Q: The target is UPF0235 protein DCC88_12270 from Spirobacillus cienkowskii: MTIPTTIKIKVTTRAKTEKIKQEVLPDNSIFLRVYVTAPPEDGKANDAVIKLIAKSFGVSKSSVSIIKGQTSREKVLEIK

The starting nanobody, numbered sequentially along its chain, is: EVQLLESGGGLVQPGGSLRLSCAASGRTDIIDLYAWFRQAPGKERELVSEIKRDGGIYYADSVKGRFTISRDNSKNTLYLQMNSLKPEDTAVYYCNAERQGKYLDIDYWGQGTLVTVSS

A: All structures here are computed, so every effect on binding is a prediction rather than a measurement.

Q: The first candidate changes the binder's CDR3 loop: Glu98 to Asp, Leu104 to Tyr and Asp105 to Gly. Keep, cut, or indifferent?

A: Cut; predicted binding worsens sharply. In the starting design, our template, Glu98 forms a salt bridge with the target's Lys21. Leu104 rests against target Ile20 and Gln22, and Asp105 pairs its backbone with theirs. The candidate has no reliable pose, and blame cannot be divided among its mutations.

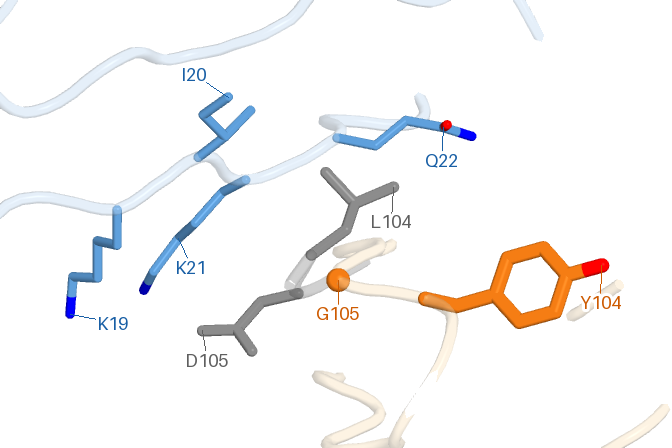
Asp105 to Gly and Leu104 to Tyr, overlaid on the earlier pose near target Lys19 to Gln22, with old side chains gray, new ones orange and target residues blue. The close-ups each come from a single predicted structure, whose polar contacts are dashed; the text follows the consensus of the predictions, so the two can differ.

Q: Characterise the outcome of Arg53 to Lys and Asp54 to Gly in CDR2, with Lys102 to Arg in CDR3.

A: Essentially unchanged predicted binding. None of these binder positions holds a steady contact with the target, before or after, which probably explains the indifference. The template stays.

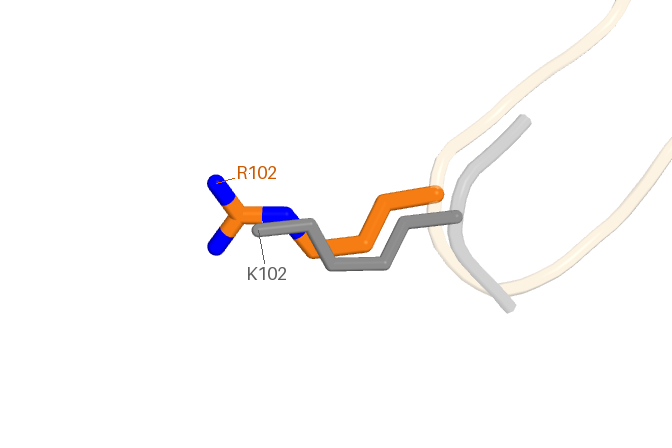
Lys102 to Arg, with no target residue close enough to draw.

Q: Compared with the template, does Asp54 to Gly alone improve binding?

A: No, predicted binding is on a par. Removing this acidic side chain neither makes nor breaks a lasting target contact, and the mutation is not adopted.

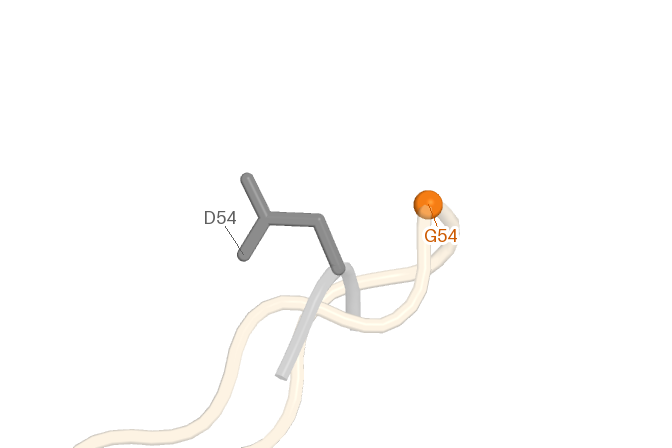
Asp54 to Gly, with no target residue within drawing range.

Q: What does Asp107 to Tyr, in CDR3, do to binding?

A: It greatly strengthens predicted binding, and this becomes the template. Asp107 sits close to the target's Glu23, negative charge beside negative charge. Tyrosine keeps the backbone hydrogen bonds to target Gln22 and Val24, plausibly relieves the repulsion, and leans on target Lys21.

Other contacts shift too. The binder's Glu98 and Asp105 let go of Lys21, while its Lys102 gains a backbone hydrogen bond to target Lys19.

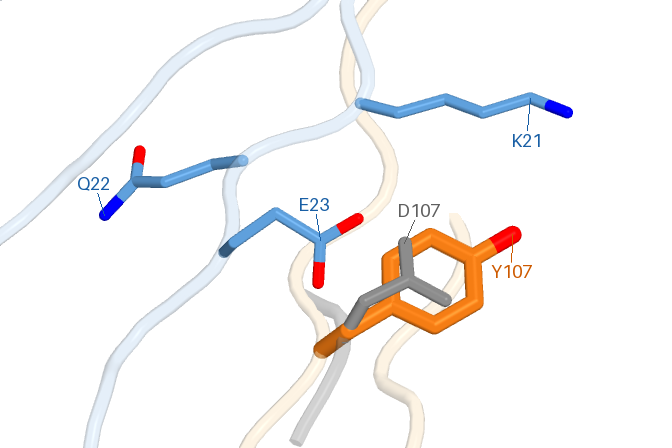
Asp107 to Tyr beside target Lys21, Gln22 and Glu23.

Q: Your verdict on Gly101 to Asn, Tyr103 to Trp and Asp105 to Thr: help, hindrance, or neither?

A: A major hindrance, by prediction, with no dependable pose. All these CDR3 positions engage the target in the current template. Gly101 hydrogen-bonds through its backbone to Lys19, and Asp105 forms a salt bridge with that lysine. Tyr103 pairs its backbone with target Ile20 and lies against Leu52 and Lys55 of a target helix. Disturbing any of these could be responsible.

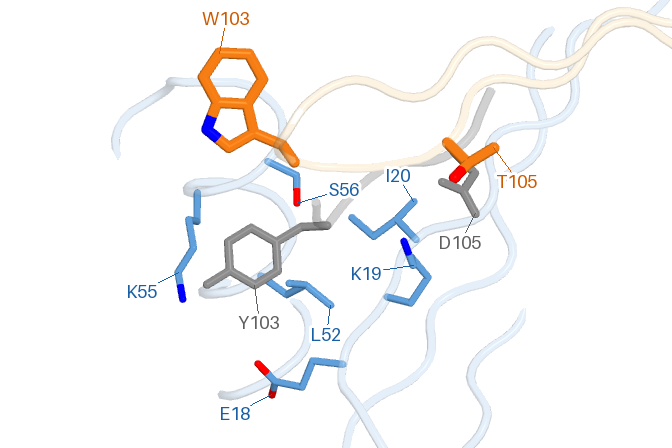
Tyr103 to Trp and Asp105 to Thr, overlaid on the earlier pose near target Lys19, Ile20, Leu52 and Lys55.

Q: Give me a call on Asp105 to Val by itself.

A: Cut; predicted binding falls steeply, and no convincing pose remains. The aspartate both lies along target Lys19 and pairs with its charge, while bonding backbone to backbone with Ile20 and Gln22. Valine generally suits extended strands, but it offers a lysine no charged partner, which may be the problem.

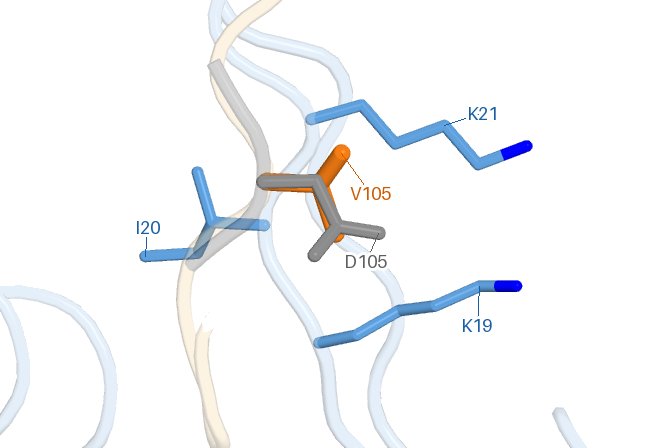
Asp105 to Val near target Lys19, Ile20 and Lys21.

Q: How would you characterise Asp105 to Ala?

A: Severely impaired predicted binding, again without a trustworthy pose. Alanine is small and unbranched, so valine's shape is unlikely to be the whole explanation. Both lack the carboxylate that meets target Lys19.

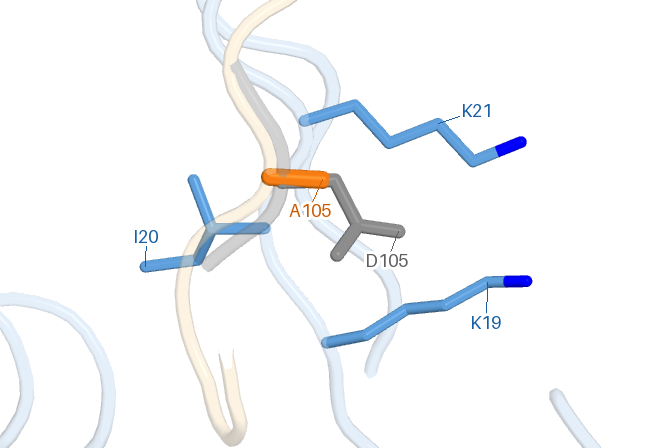
Asp105 to Ala near target Lys19, Ile20 and Lys21.

Q: Does combining Tyr103 to Phe, Leu104 to Phe and Tyr107 to Leu improve on the template?

A: No, predicted binding is about level, so the template stays. Phe103 leaves the target's Ile20, Leu52 and Lys55 for its Met1 and Phe57. Phe104 keeps leucine's contact with target Ile20 and also reaches Lys21, Leu32, Ser56 and Phe57. Leu107 preserves the tyrosine's contacts.

The binder's Glu98 regains its salt bridge to target Lys21, but Gly101 and Lys102 lose their bonds to Lys19, and Asp105 no longer nestles against it. The gains and losses may simply cancel.

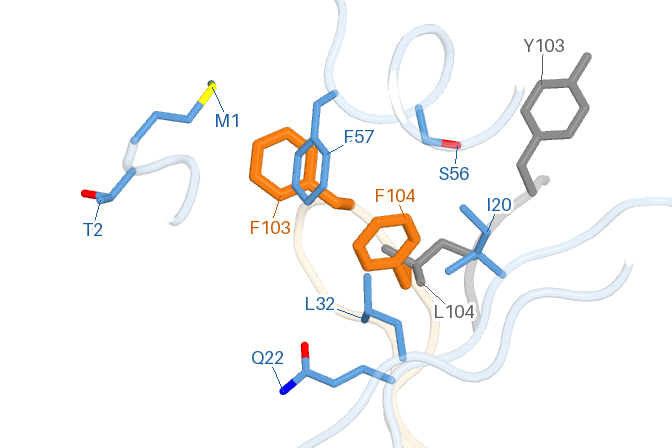
Leu104 to Phe and Tyr103 to Phe among target Met1, Ile20, Leu32, Ser56 and Phe57.

Q: What does Tyr103 to Glu do?

A: It weakens predicted binding. Glutamate keeps the backbone bond to target Ile20, stays against Lys55 and even forms a salt bridge with it, but no longer touches Leu52. An exposed charge pair apparently does not repay the loss of a ring covering that hydrophobic side chain.

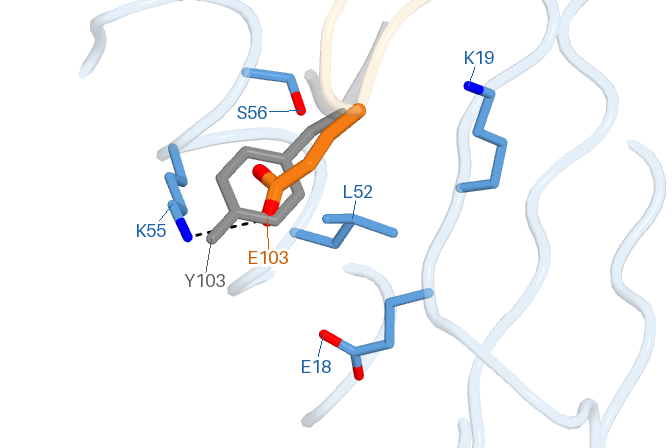
Tyr103 to Glu near target Leu52 and Lys55.

Q: Are Tyr103 to Lys, Asp105 to Glu and Tyr108 to Arg together a help, a hindrance, or neither?

A: A large predicted hindrance, leaving no credible pose. Lysine could bring like charge near target Lys55, glutamate lengthens the acid that meets Lys19, and arginine replaces a ring resting on target Val24. None is isolated, so all we learn is that keeping an acid at 105 does not guarantee the interface.

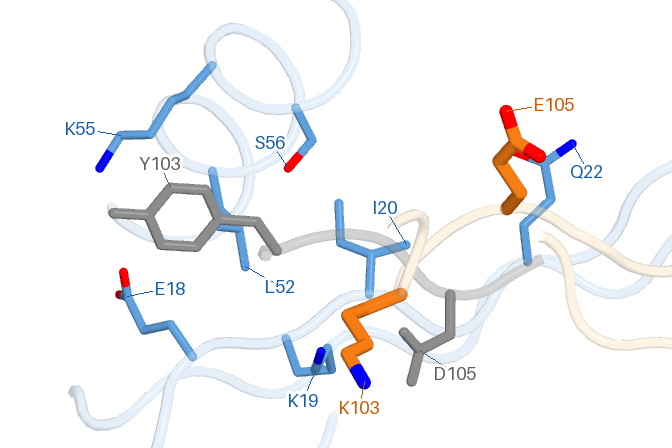
Tyr103 to Lys and Asp105 to Glu, overlaid on the earlier pose near target Lys19, Ile20, Leu52 and Lys55.

Q: Keep, cut, or indifferent on Asp54 to Gly, Gly56 to Arg and Tyr107 to Leu?

A: Keep; predicted binding improves, and all three enter the template. Leu107 retains the backbone bonds to target Gln22 and Val24, and sits against Glu23 where tyrosine touched Lys21. The CDR2 positions, 54 and 56, have no steady target contact in either form. Leucine is the visible change at the interface, but it is never tested alone, so the credit belongs to the set.

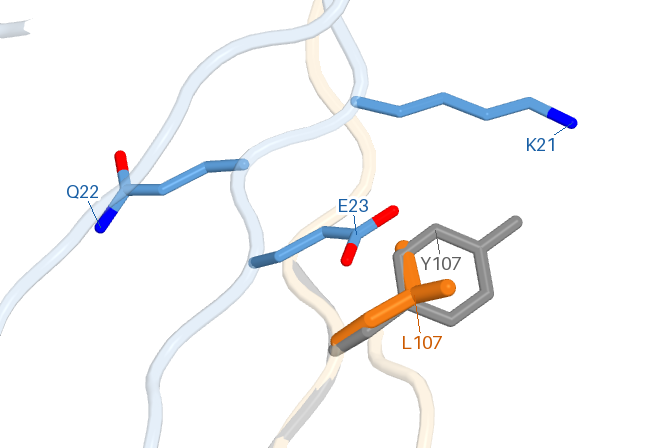
Tyr107 to Leu beside target Lys21, Gln22 and Glu23.

Q: Characterise the outcome of Arg53 to Lys, Arg99 to Glu and Leu107 to Asp.

A: Heavily impaired predicted binding, with no settled pose. Neither binder arginine has a stable target contact, whereas Leu107 lies against target Glu23. Restoring aspartate plausibly revives the repulsion there, though the charge reversal at 99 in CDR3 could also contribute.

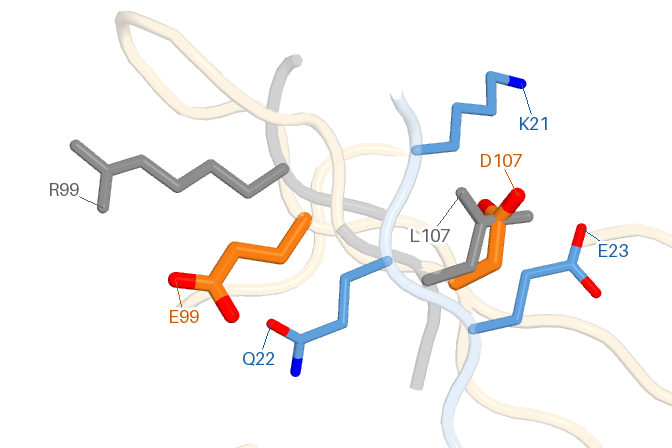
Leu107 to Asp and Arg99 to Glu, with target Lys21, Gln22 and Glu23.

Q: Against the template, is binding better with Gly101 to Leu, Leu104 to Phe and Asp105 to Gly?

A: No, predicted binding declines drastically, and the pose becomes uncertain. The template's Gly101 and Asp105 both hold target Lys19, while Leu104 touches target Ile20 and Phe57. Phe104 is tolerated in an earlier combination, and losing Asp105 is damaging alone, so that loss is a likely suspect. Leucine might also strain the loop at 101.

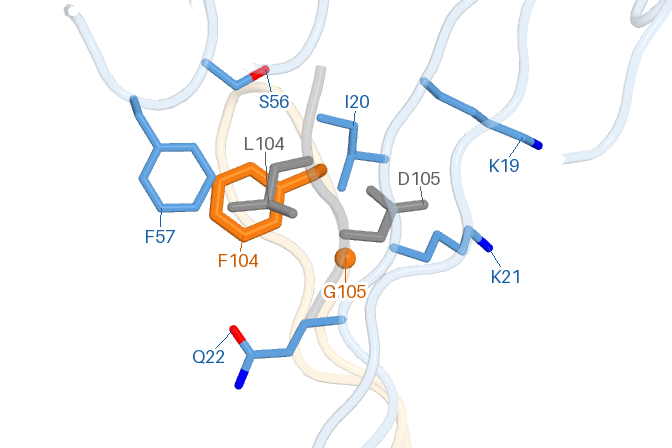
Asp105 to Gly and Leu104 to Phe near target Lys19, Ile20, Gln22 and Phe57.

Q: What does Asp105 to Ser do to binding?

A: It weakens predicted binding. Serine keeps the backbone pairing with target Ile20 and Gln22 but gives up both the salt bridge and the close fit with Lys19. The binder's Gly101 and Lys102 also release Lys19, and Tyr103 comes away from target Leu52. This suggests that the aspartate helps position the surrounding loop, a job a neutral polar group cannot fully do.

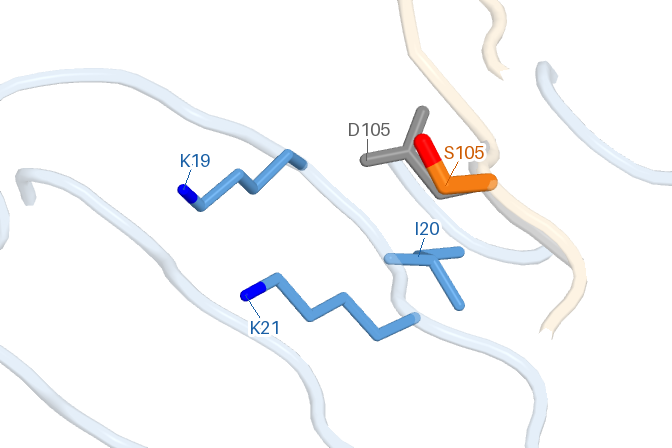
Asp105 to Ser near target Lys19, Ile20 and Lys21.

Q: Your verdict on Leu104 to Pro?

A: A serious hindrance in the prediction. Proline still touches target Ile20 but loses Phe57. The binder's Gly101 and Lys102 detach from Lys19, and Tyr103 trades its backbone pairing with Ile20 for a different hydrogen bond. Proline restricts the backbone and lacks an amide hydrogen, so it probably distorts this stretch. New salt bridges, from binder Glu44 to target Arg73 and binder Glu98 to target Lys21, do not compensate.

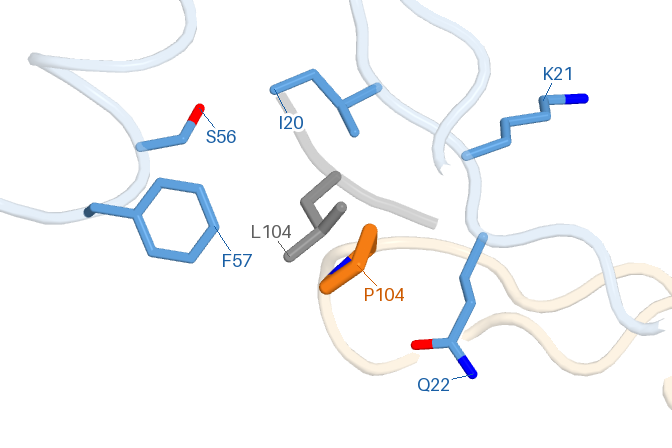
Leu104 to Pro near target Ile20, Gln22 and Phe57.

Q: Give me a call on Tyr103 to Trp alone.

A: Cut; predicted binding is much worse. Tryptophan keeps the backbone bond to target Ile20 and the contact with Lys55, but loses Leu52, as glutamate does. The larger ring may fit poorly against the helix, although the contacts do not fully explain so large a drop.

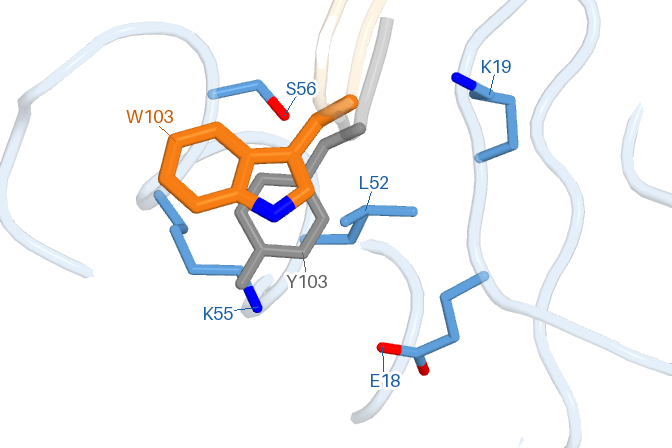
Tyr103 to Trp near target Leu52 and Lys55.

Q: Characterise the outcome of Tyr103 to His, Asp105 to Ser and Leu107 to Met.

A: Greatly impaired predicted binding. The backbone pairing survives at all these positions, and Met107 touches target Glu23 as leucine does. However, His103 loses target Leu52 and Lys55, while Ser105, Gly101 and Lys102 all lose target Lys19. Backbone pairing seems insufficient without the supporting side chains, though the share due to each mutation is unknown.

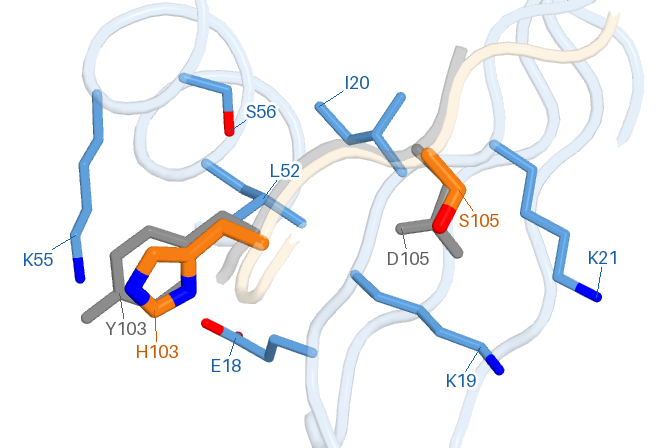
Tyr103 to His and Asp105 to Ser near target Lys19, Ile20, Leu52 and Lys55.

Q: Which design comes out best overall?

A: The one carrying Asp54 to Gly, Gly56 to Arg and Asp107 to Leu, the last reached by way of tyrosine. It has a confidently modelled interface and far better predicted binding than the start: EVQLLESGGGLVQPGGSLRLSCAASGRTDIIDLYAWFRQAPGKERELVSEIKRGGRIYYADSVKGRFTISRDNSKNTLYLQMNSLKPEDTAVYYCNAERQGKYLDILYWGQGTLVTVSS

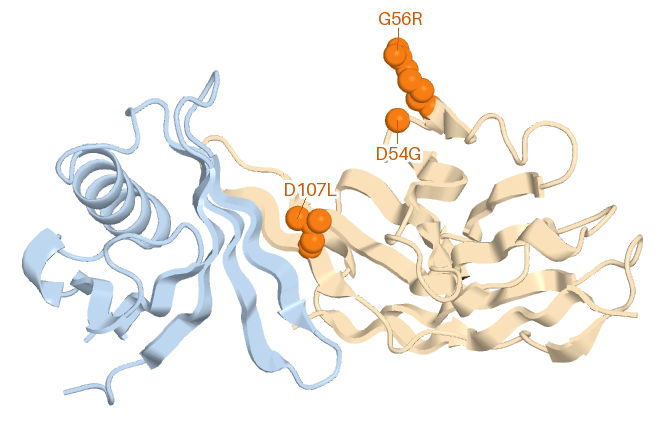
The final complex, with the target pale blue, the binder pale orange and side chains differing from the start as orange spheres.

Q: What does this target want from a binder?

A: The predictions favor a CDR3 running alongside the target's strand from Lys19 to Val24. Binder positions 103, 105 and 107 and framework Trp109 pair backbone to backbone with it. Binder Tyr108 adds contact with target Val24, and Gln111 with Pro26.

They favor aspartate at 105 to meet target Lys19, supported by the backbones of Gly101 and Lys102. At 107, beside target Glu23, they favor an uncharged, largely hydrophobic side chain such as leucine or tyrosine. Tyrosine suits 103, against target Leu52 and Lys55, and leucine suits 104, against Ile20 and Phe57. Phenylalanine at both is tolerated in one combination, with rearranged contacts.

They disfavor an acid at 107, neutral replacements at 105, proline at 104, and tryptophan or glutamate at 103. Extra salt bridges do not rescue candidates that weaken this core fit.